An arginine interrupts a largely hydrophobic helical surface near the C-terminus of the target, 4a-hydroxytetrahydrobiopterin dehydratase from Debaryomyces. The starting design, a 78-residue minibinder, meets this surface with three helices. All structures and outcomes are computed rather than measured, each effect resting on a model's assessment of the predicted interface.

Target sequence: MSSKNVKKAAIIGAKQLEEQISRLNYGSQKNHWKIKTSLAADGSVENRLEVDYKFKSFAKTWSFLNLVAYHADNSKHHPSIDTTYNKVKIKLTTHDAGNRVTYNDLKFAQFVKNEFEQEFERPQNVVKMDKLLKDARGQFSFSQASQIIDDLVASNKSTDSKPTKEDSSKNK

Starting design, the first running best: SRFVKRFDELLEVSKNAENMKDLEEKYMVFKAIFISLDELKKQTEKSDMSEKEKERLIKKIDKLMEKVAKIIEALASQ

Predicted complex (target, then binder):
């Protein structure tokens, strides 16, 4: 339990919420969580957390949404979700707290960030690099690769004043 | 640190390897560079370096790995 809140459902003050959002977004390249604030008809302040995601396919979108739904069911804390094809908006607030952000919303947002970054933030160049790395390691162990590099480092030092390459009488 | 020194060695080997004439040897060497950069990245993550120093070096490693991957792909299409 936080020393600033007696209950987990307690409202988070504006300054603390800004600090928590900064920590939540730390290290993220994109898909930052945002605080949205509004006034209810009775003049009371409401707020929520929002995030937007875009996926490479409908299938990946729903693989992600199924993980979110599973967590919501287990934690008994449920987001509002808007989805169209490969786009998702997730909204978090606590209705019992007067539609204000609580620690339960922040915990849920942290789960969502972690799952997206671990399982679904795979840009195409990362997929290509993973494949190339797997293929290269099929040919060389790290120890063998390291030895090749060490030999080349030594060779570069011994050829500081390089002559023109000799005739083809030298093979391999 | 020794991690930064190893990166500098890999960078220099990469620059020199771009001038290699034997395409099969060049392909082999760039694959070895790629594996070595990936392992250096893992070792950097596990090291005692400050988080700021880790981030700086990992960015450099990632940039060089991207360049090396393009070279490997070009050589593979030969």
């Amino acid at each position: 339990m936080s020393s600033k809140n007696v209950k987990k459902a307690a409202i988070i003050g504006a300054k603390q919420l800004e600090e928590q959002i900064s920590r939540l977004n730390y290290g993220s390249q994109k898909n930052h969580w945002k605080i949205k604030t509004s006034l209810a008809a009775d003049g009371s302040v409401e707020n929520r957390l929002e995030v937007d995601y875009k996926f490479k396919s409908f299938a990946k979108t729903w693989s992600f949404l199924n993980l979110v739904a599973y967590h919501a069911d287990n934690s008994k804390h449920h987001p509002s979700i808007d989805t169209t094809y490969n786009k998702v908006k997730i909204k978090l607030t606590t209705h019992d707290a007067g539609n204000r952000v609580t620690y339960n919303d922040l915990k849920f947002a942290q789960f969502v960030k972690n799952e997206f970054e671990q399982e679904f933030e795979r840009p195409q160049n990362v997929v290509k690099m993973d494949k190339l790395l797997k293929d290269a390691r099929g040919q060389f162990s790290f120890s063998q690769a390291s030895q090749i590099i060490d030999d080349l480092v030594a060779s570069n030092k011994s050829t500081d004043s390089k002559p023109t390459k000799e005739d083809s009488s030298k093979n391999k | 640190s020794r991690f930064v020194k190893r990166f500098d060695e890999l960078l220099e080997v990469s620059k020199n390897a771009e001038n290699m004439k034997d395409l099969e040897e060049k392909y082999m060497v760039f694959k070895a560079i790629f594996i070595s950069l990936d392992e250096l990245k893992k070792q950097t993550e596990k090291s005692d370096m400050s988080e700021k120093e880790k981030e700086r070096l990992i960015k450099k490693i990632d940039k060089l790995m991207e360049k090396v991957a393009k070279i490997i792909e070009a050589l593979a299409s030969q």

## Variant 1: D38E

Upon D38E, the complex is predicted to form less readily. Binder Asp38, in helix 2, packs against target Leu133 and forms a salt bridge with Arg137. Glutamate keeps the charge but yields no reliable pose, suggesting that side-chain length matters here.

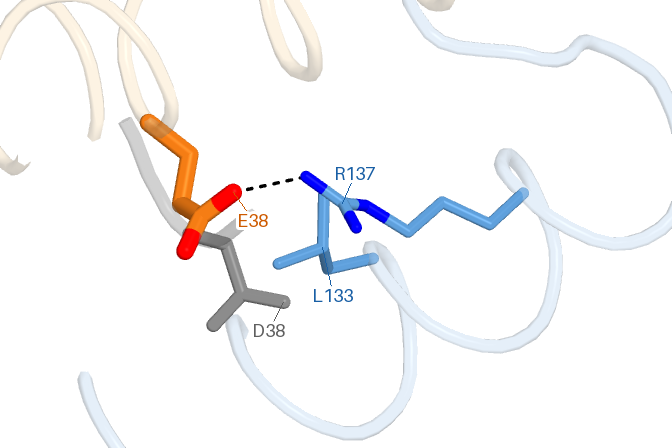
D38E beside target Leu133 and Arg137, with the old side chain gray, the new one orange and target residues blue. Dashes in these pictures mark polar contacts in a single prediction; the text goes by what most predictions agree on, which may be fewer bonds.

## Variant 2: A32F, Q43F, A69I

Together, A32F, Q43F and A69I are expected to impair binding severely. Binder Ala32 lies against target Ala145 and Ile148, Ala69 touches Met129, and Gln43 grazes Phe142. The variant cannot be placed confidently. Crowding where the alanines sat is plausible, although no change is isolated.

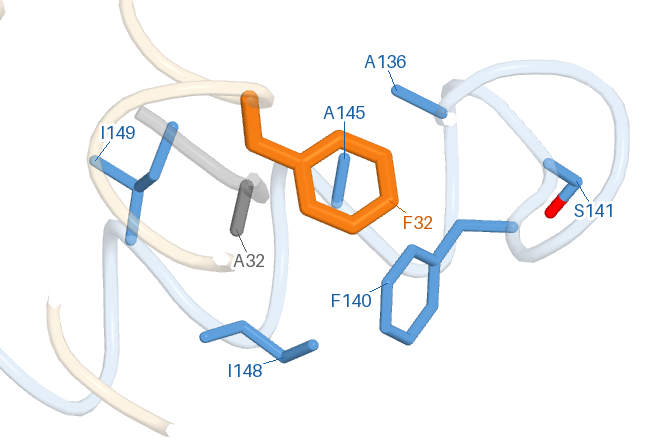
A32F among target Phe140, Ala145, Ile148 and Ile149.

## Variant 3: V29S

The V29S variant is modelled as a worse binder than the running best. Binder Val29 packs against target Leu152, whereas the serine variant has no dependable pose. A small polar side chain probably covers the leucine poorly.

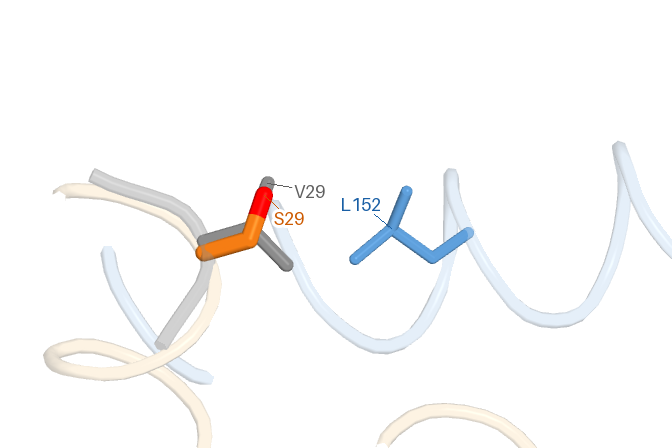
V29S beside target Leu152.

## Variant 4: R6V, L10Q, D38W

With R6V, L10Q and D38W, the predicted complex forms far less readily. Binder Arg6 hydrogen-bonds to target Ser146, pairs with Asp150 and, like Leu10, rests on Ile149. The changes remove the charges facing Asp150 and Arg137 and make position 10 polar. Any could explain why no convincing pose remains.

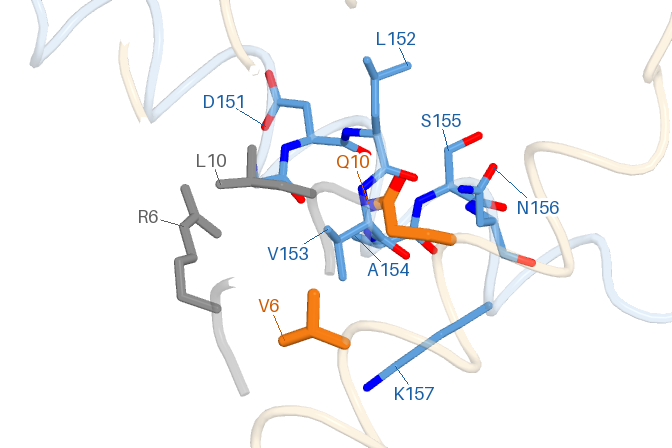
R6V and L10Q, laid onto the earlier pose, with target Asp150 through Lys157.

## Variant 5: S36N

S36N is predicted to improve binding. Binder Ser36 only brushes target Phe142, Ala145, Ser146 and Ile149. The longer asparagine hydrogen-bonds to the backbone of Ala145 and packs against Ile149, which likely accounts for the gain. Binder Ala32 also reaches Ile149, and Met65 reaches Met129. This variant becomes the running best.

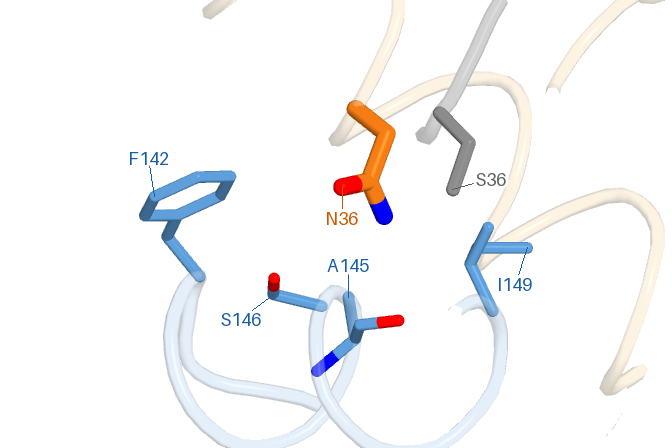
S36N with target Phe142, Ala145, Ser146 and Ile149.

## Variant 6: E66N

In the model, the E66N variant binds about as well as the running best, which is retained. Binder Glu66, in helix 3, rests on target Met129, while asparagine scarcely reaches it. That contact appears dispensable, as do those lost from binder Met28 to Ile148 and Ala32 to Ile149.

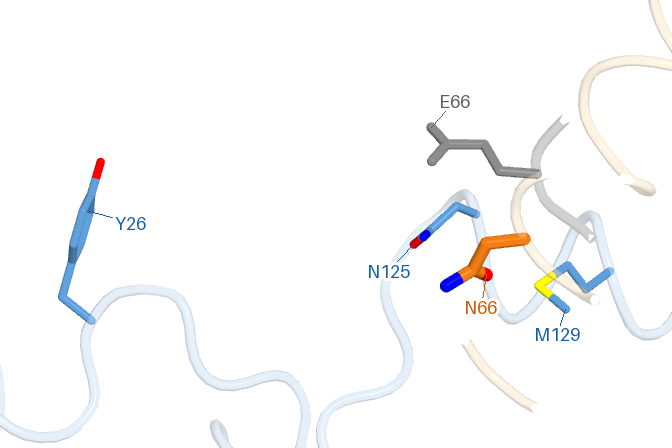
E66N near target Asn125 and Met129.

## Variant 7: E12P, I33N

Upon E12P and I33N, the complex is computed to form much less readily. Binder Glu12 and Ile33 only skim target Asn156 and Ile149, so lost contacts hardly explain the lack of a trustworthy pose. Proline may disrupt helix 1, or asparagine may disturb hydrophobic packing in the binder.

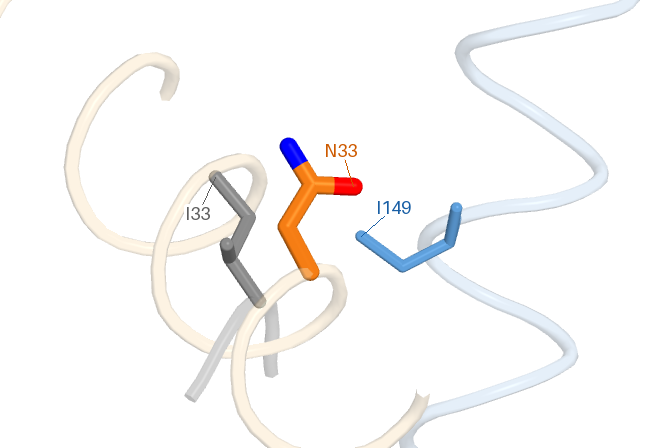
I33N, laid onto the earlier pose, beside target Ile149.

## Variant 8: I35V

I35V is expected to impair binding. Binder Ile35 nestles among target Ala136, Arg137, Phe140, Phe142 and Ala145. Valine, one carbon smaller, keeps these contacts except Phe140, which binder Met28 also loses. Although Ala32 now touches Phe140, the pocket seems to need the fuller side chain.

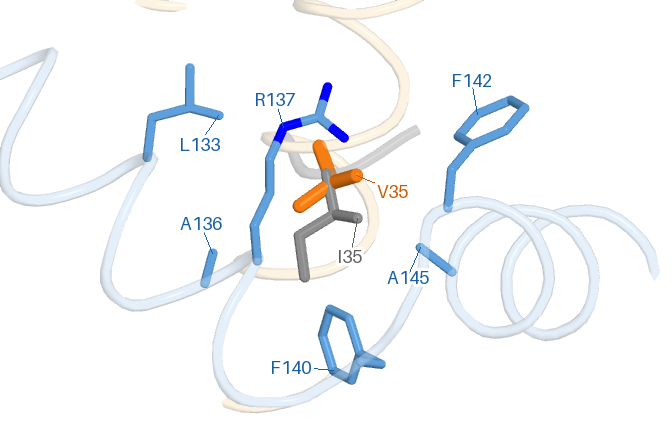
I35V among target Ala136, Arg137, Phe140, Phe142 and Ala145.

## Variant 9: L10K, E25L, E66D

The variant with L10K, E25L and E66D is predicted to bind far worse than the running best, and its placement is uncertain. Binder Glu25 has no persistent target contact, and position 66 has already tolerated shortening. Suspicion therefore falls on the charge replacing Leu10 against target Ile149, though it is not tested alone.

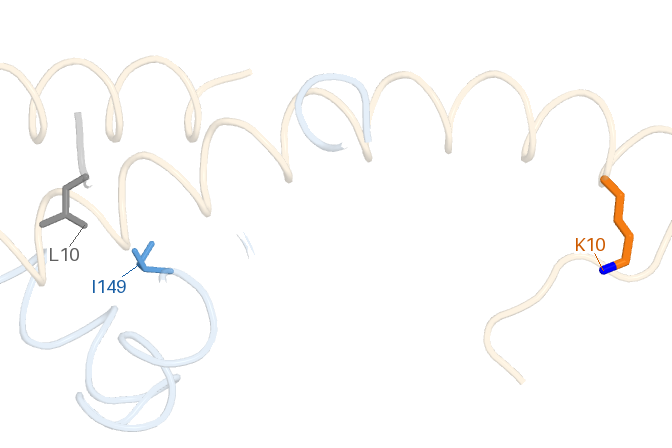
L10K, laid onto the earlier pose, beside target Ile149.

## Variant 10: N16Y, M28K, K31Q

With N16Y, M28K and K31Q, the modelled complex forms more readily. Binder position 16 trades a glancing contact with target Asn156 for one with Leu152. Lys28 keeps Phe140 but loses Ile148, and Gln31 keeps Ala136 and Phe140 but loses the hydrogen bond to Gln139. Elsewhere, binder Val13 gains Ile149, while Glu39 loses its salt bridge to Arg137. These contacts do not readily explain the gain. All three changes enter the running best.

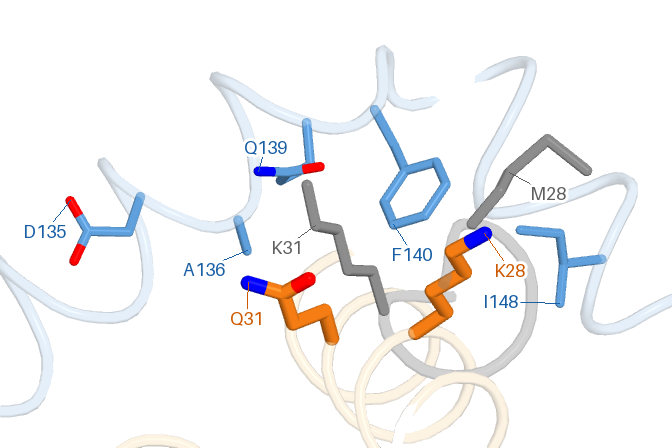
K31Q and M28K near target Ala136, Gln139, Phe140 and Ile148.

## Variant 11: R6G, F34M, D38E

R6G, F34M and D38E together are predicted to weaken binding greatly, leaving no credible pose. Glycine strips away the side chain that engages target Ser146, Ile149 and Asp150, and methionine replaces the ring against Met129, Leu132 and Leu133. D38E is already unfavorable alone, so the share of the others is unknown.

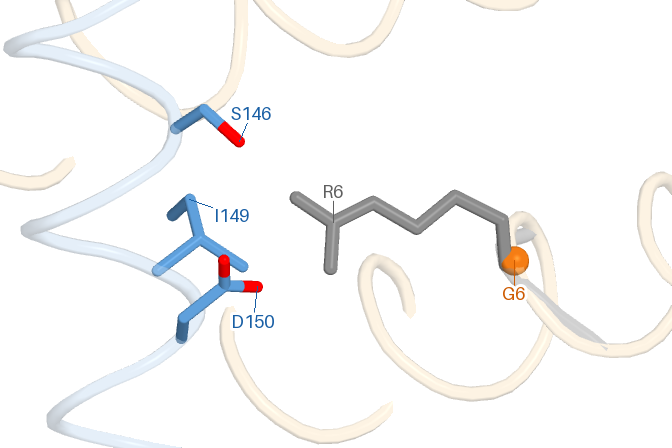
R6G, laid onto the earlier pose, with target Ser146, Ile149 and Asp150.

## Variant 12: V4I, Y16N

The variant with V4I and Y16N is expected to bind about as well as the running best, which stays unchanged. Binder position 4 makes no lasting target contact with either residue. Asn16 hydrogen-bonds to target Asn156, and binder Glu39 regains its salt bridge. Tyrosine thus seems unlikely to drive the gain in variant 10.

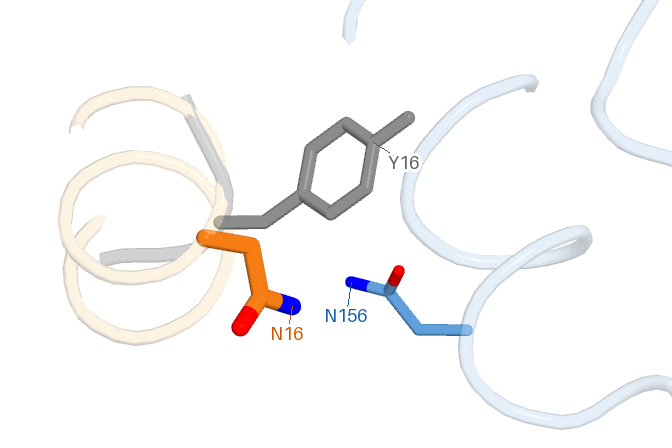
Y16N beside target Asn156, with the old binder laid onto the new pose.

## Variant 13: K5R, Q31P, N36S

Upon K5R, Q31P and N36S, the complex is predicted to form less readily. Binder position 5 leaves the like-charged target Lys157. Pro31 keeps Ala136 and Phe140 and adds Gln139, but may strain helix 2. Ser36 gives up the backbone hydrogen bond to Ala145, a likely contributor given variant 5.

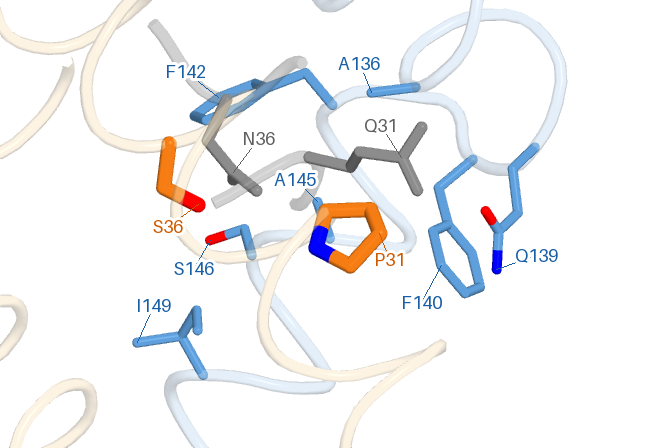
Q31P and N36S with target Ala136, Gln139, Phe140, Ala145 and Ile149.

## Variant 14: F34L, K70P

F34L with K70P is computed to improve binding. Like the phenylalanine, binder Leu34 packs against target Met129, Leu132 and Leu133, while position 70 has no stable target contact before or after. In helix 3, binder Met65 now meets Met129 and Ile72 meets Leu132. Either the smaller leucine or a proline-induced bend could let that helix settle closer. Both changes join the running best.

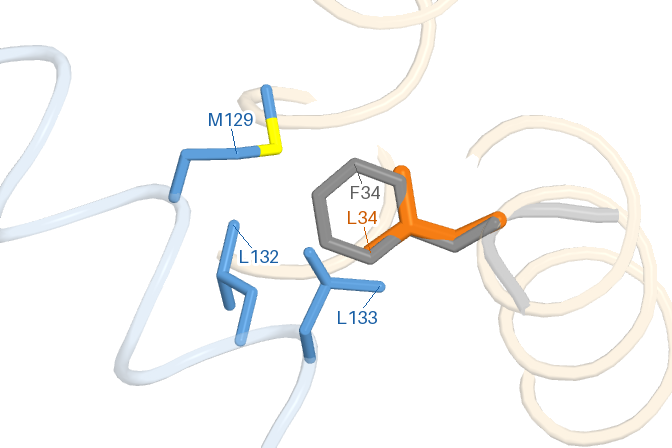
F34L against target Met129, Leu132 and Leu133.

## Variant 15: E12S, L34W, D38N

The variant with E12S, L34W and D38N is modelled as a much worse binder than the running best. The pose shifts. Binder Ser12 gains a hydrogen bond to target Asn156, and Trp34 leaves Leu132 to touch Val126 and hydrogen-bond to Asp130. Neutral Asn38 loses Leu133 and the Arg137 salt bridge, while Ile35 loses Ala136 and Arg137. The new hydrogen bonds apparently cannot offset these central losses.

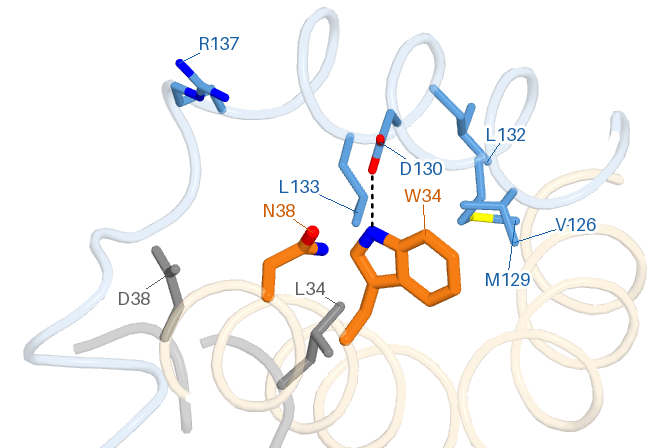
L34W and D38N with target Val126, Met129, Asp130, Leu132, Leu133 and Arg137.

## Variant 16: E9F, L34W

With E9F and L34W, the predicted complex forms far less readily, and no pose is well supported. Binder Glu9 had rested on target Val153, and Leu34 on Met129, Leu132 and Leu133. Both Trp34 variants fare badly, suggesting that the indole is too bulky, although neither isolates it.

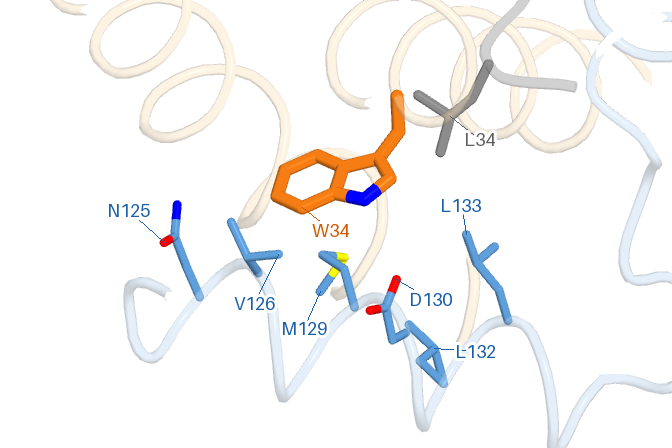
L34W near target Met129, Leu132 and Leu133.

## The final design and its target

Variant 14 is the best overall, carrying N16Y, M28K, K31Q, F34L, S36N and K70P. Its interface is modelled with confidence, and it is predicted to bind far better than the starting design.

Final design: SRFVKRFDELLEVSKYAENMKDLEEKYKVFQAILINLDELKKQTEKSDMSEKEKERLIKKIDKLMEKVAPIIEALASQ

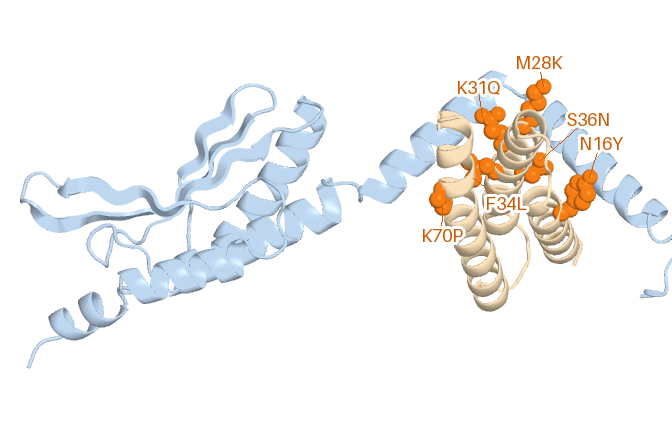
The final complex, with the target pale blue, the binder pale orange and side chains that differ from the start as orange spheres.

The predictions favor a closely fitted helix 2. The clearest preferences, each from a single change, are isoleucine at binder position 35 for the pocket lined by target Phe140 and Phe142, asparagine at 36 for the Ala145 backbone, aspartate at 38 for Arg137, and hydrophobic valine at 29 for Leu152. Combined changes more tentatively support a small residue at 32, a moderately sized hydrophobe at 34 against Met129, Leu132 and Leu133, leucine at 10 against Ile149, and arginine at 6 opposite Asp150. Binder positions 4, 16 and 66 appear more permissive.

The predictions argue against shrinking Ile35, lengthening Asp38 or making position 29 polar and, less certainly, against large aromatics at 32, tryptophan at 34 and polar or charged residues at 10.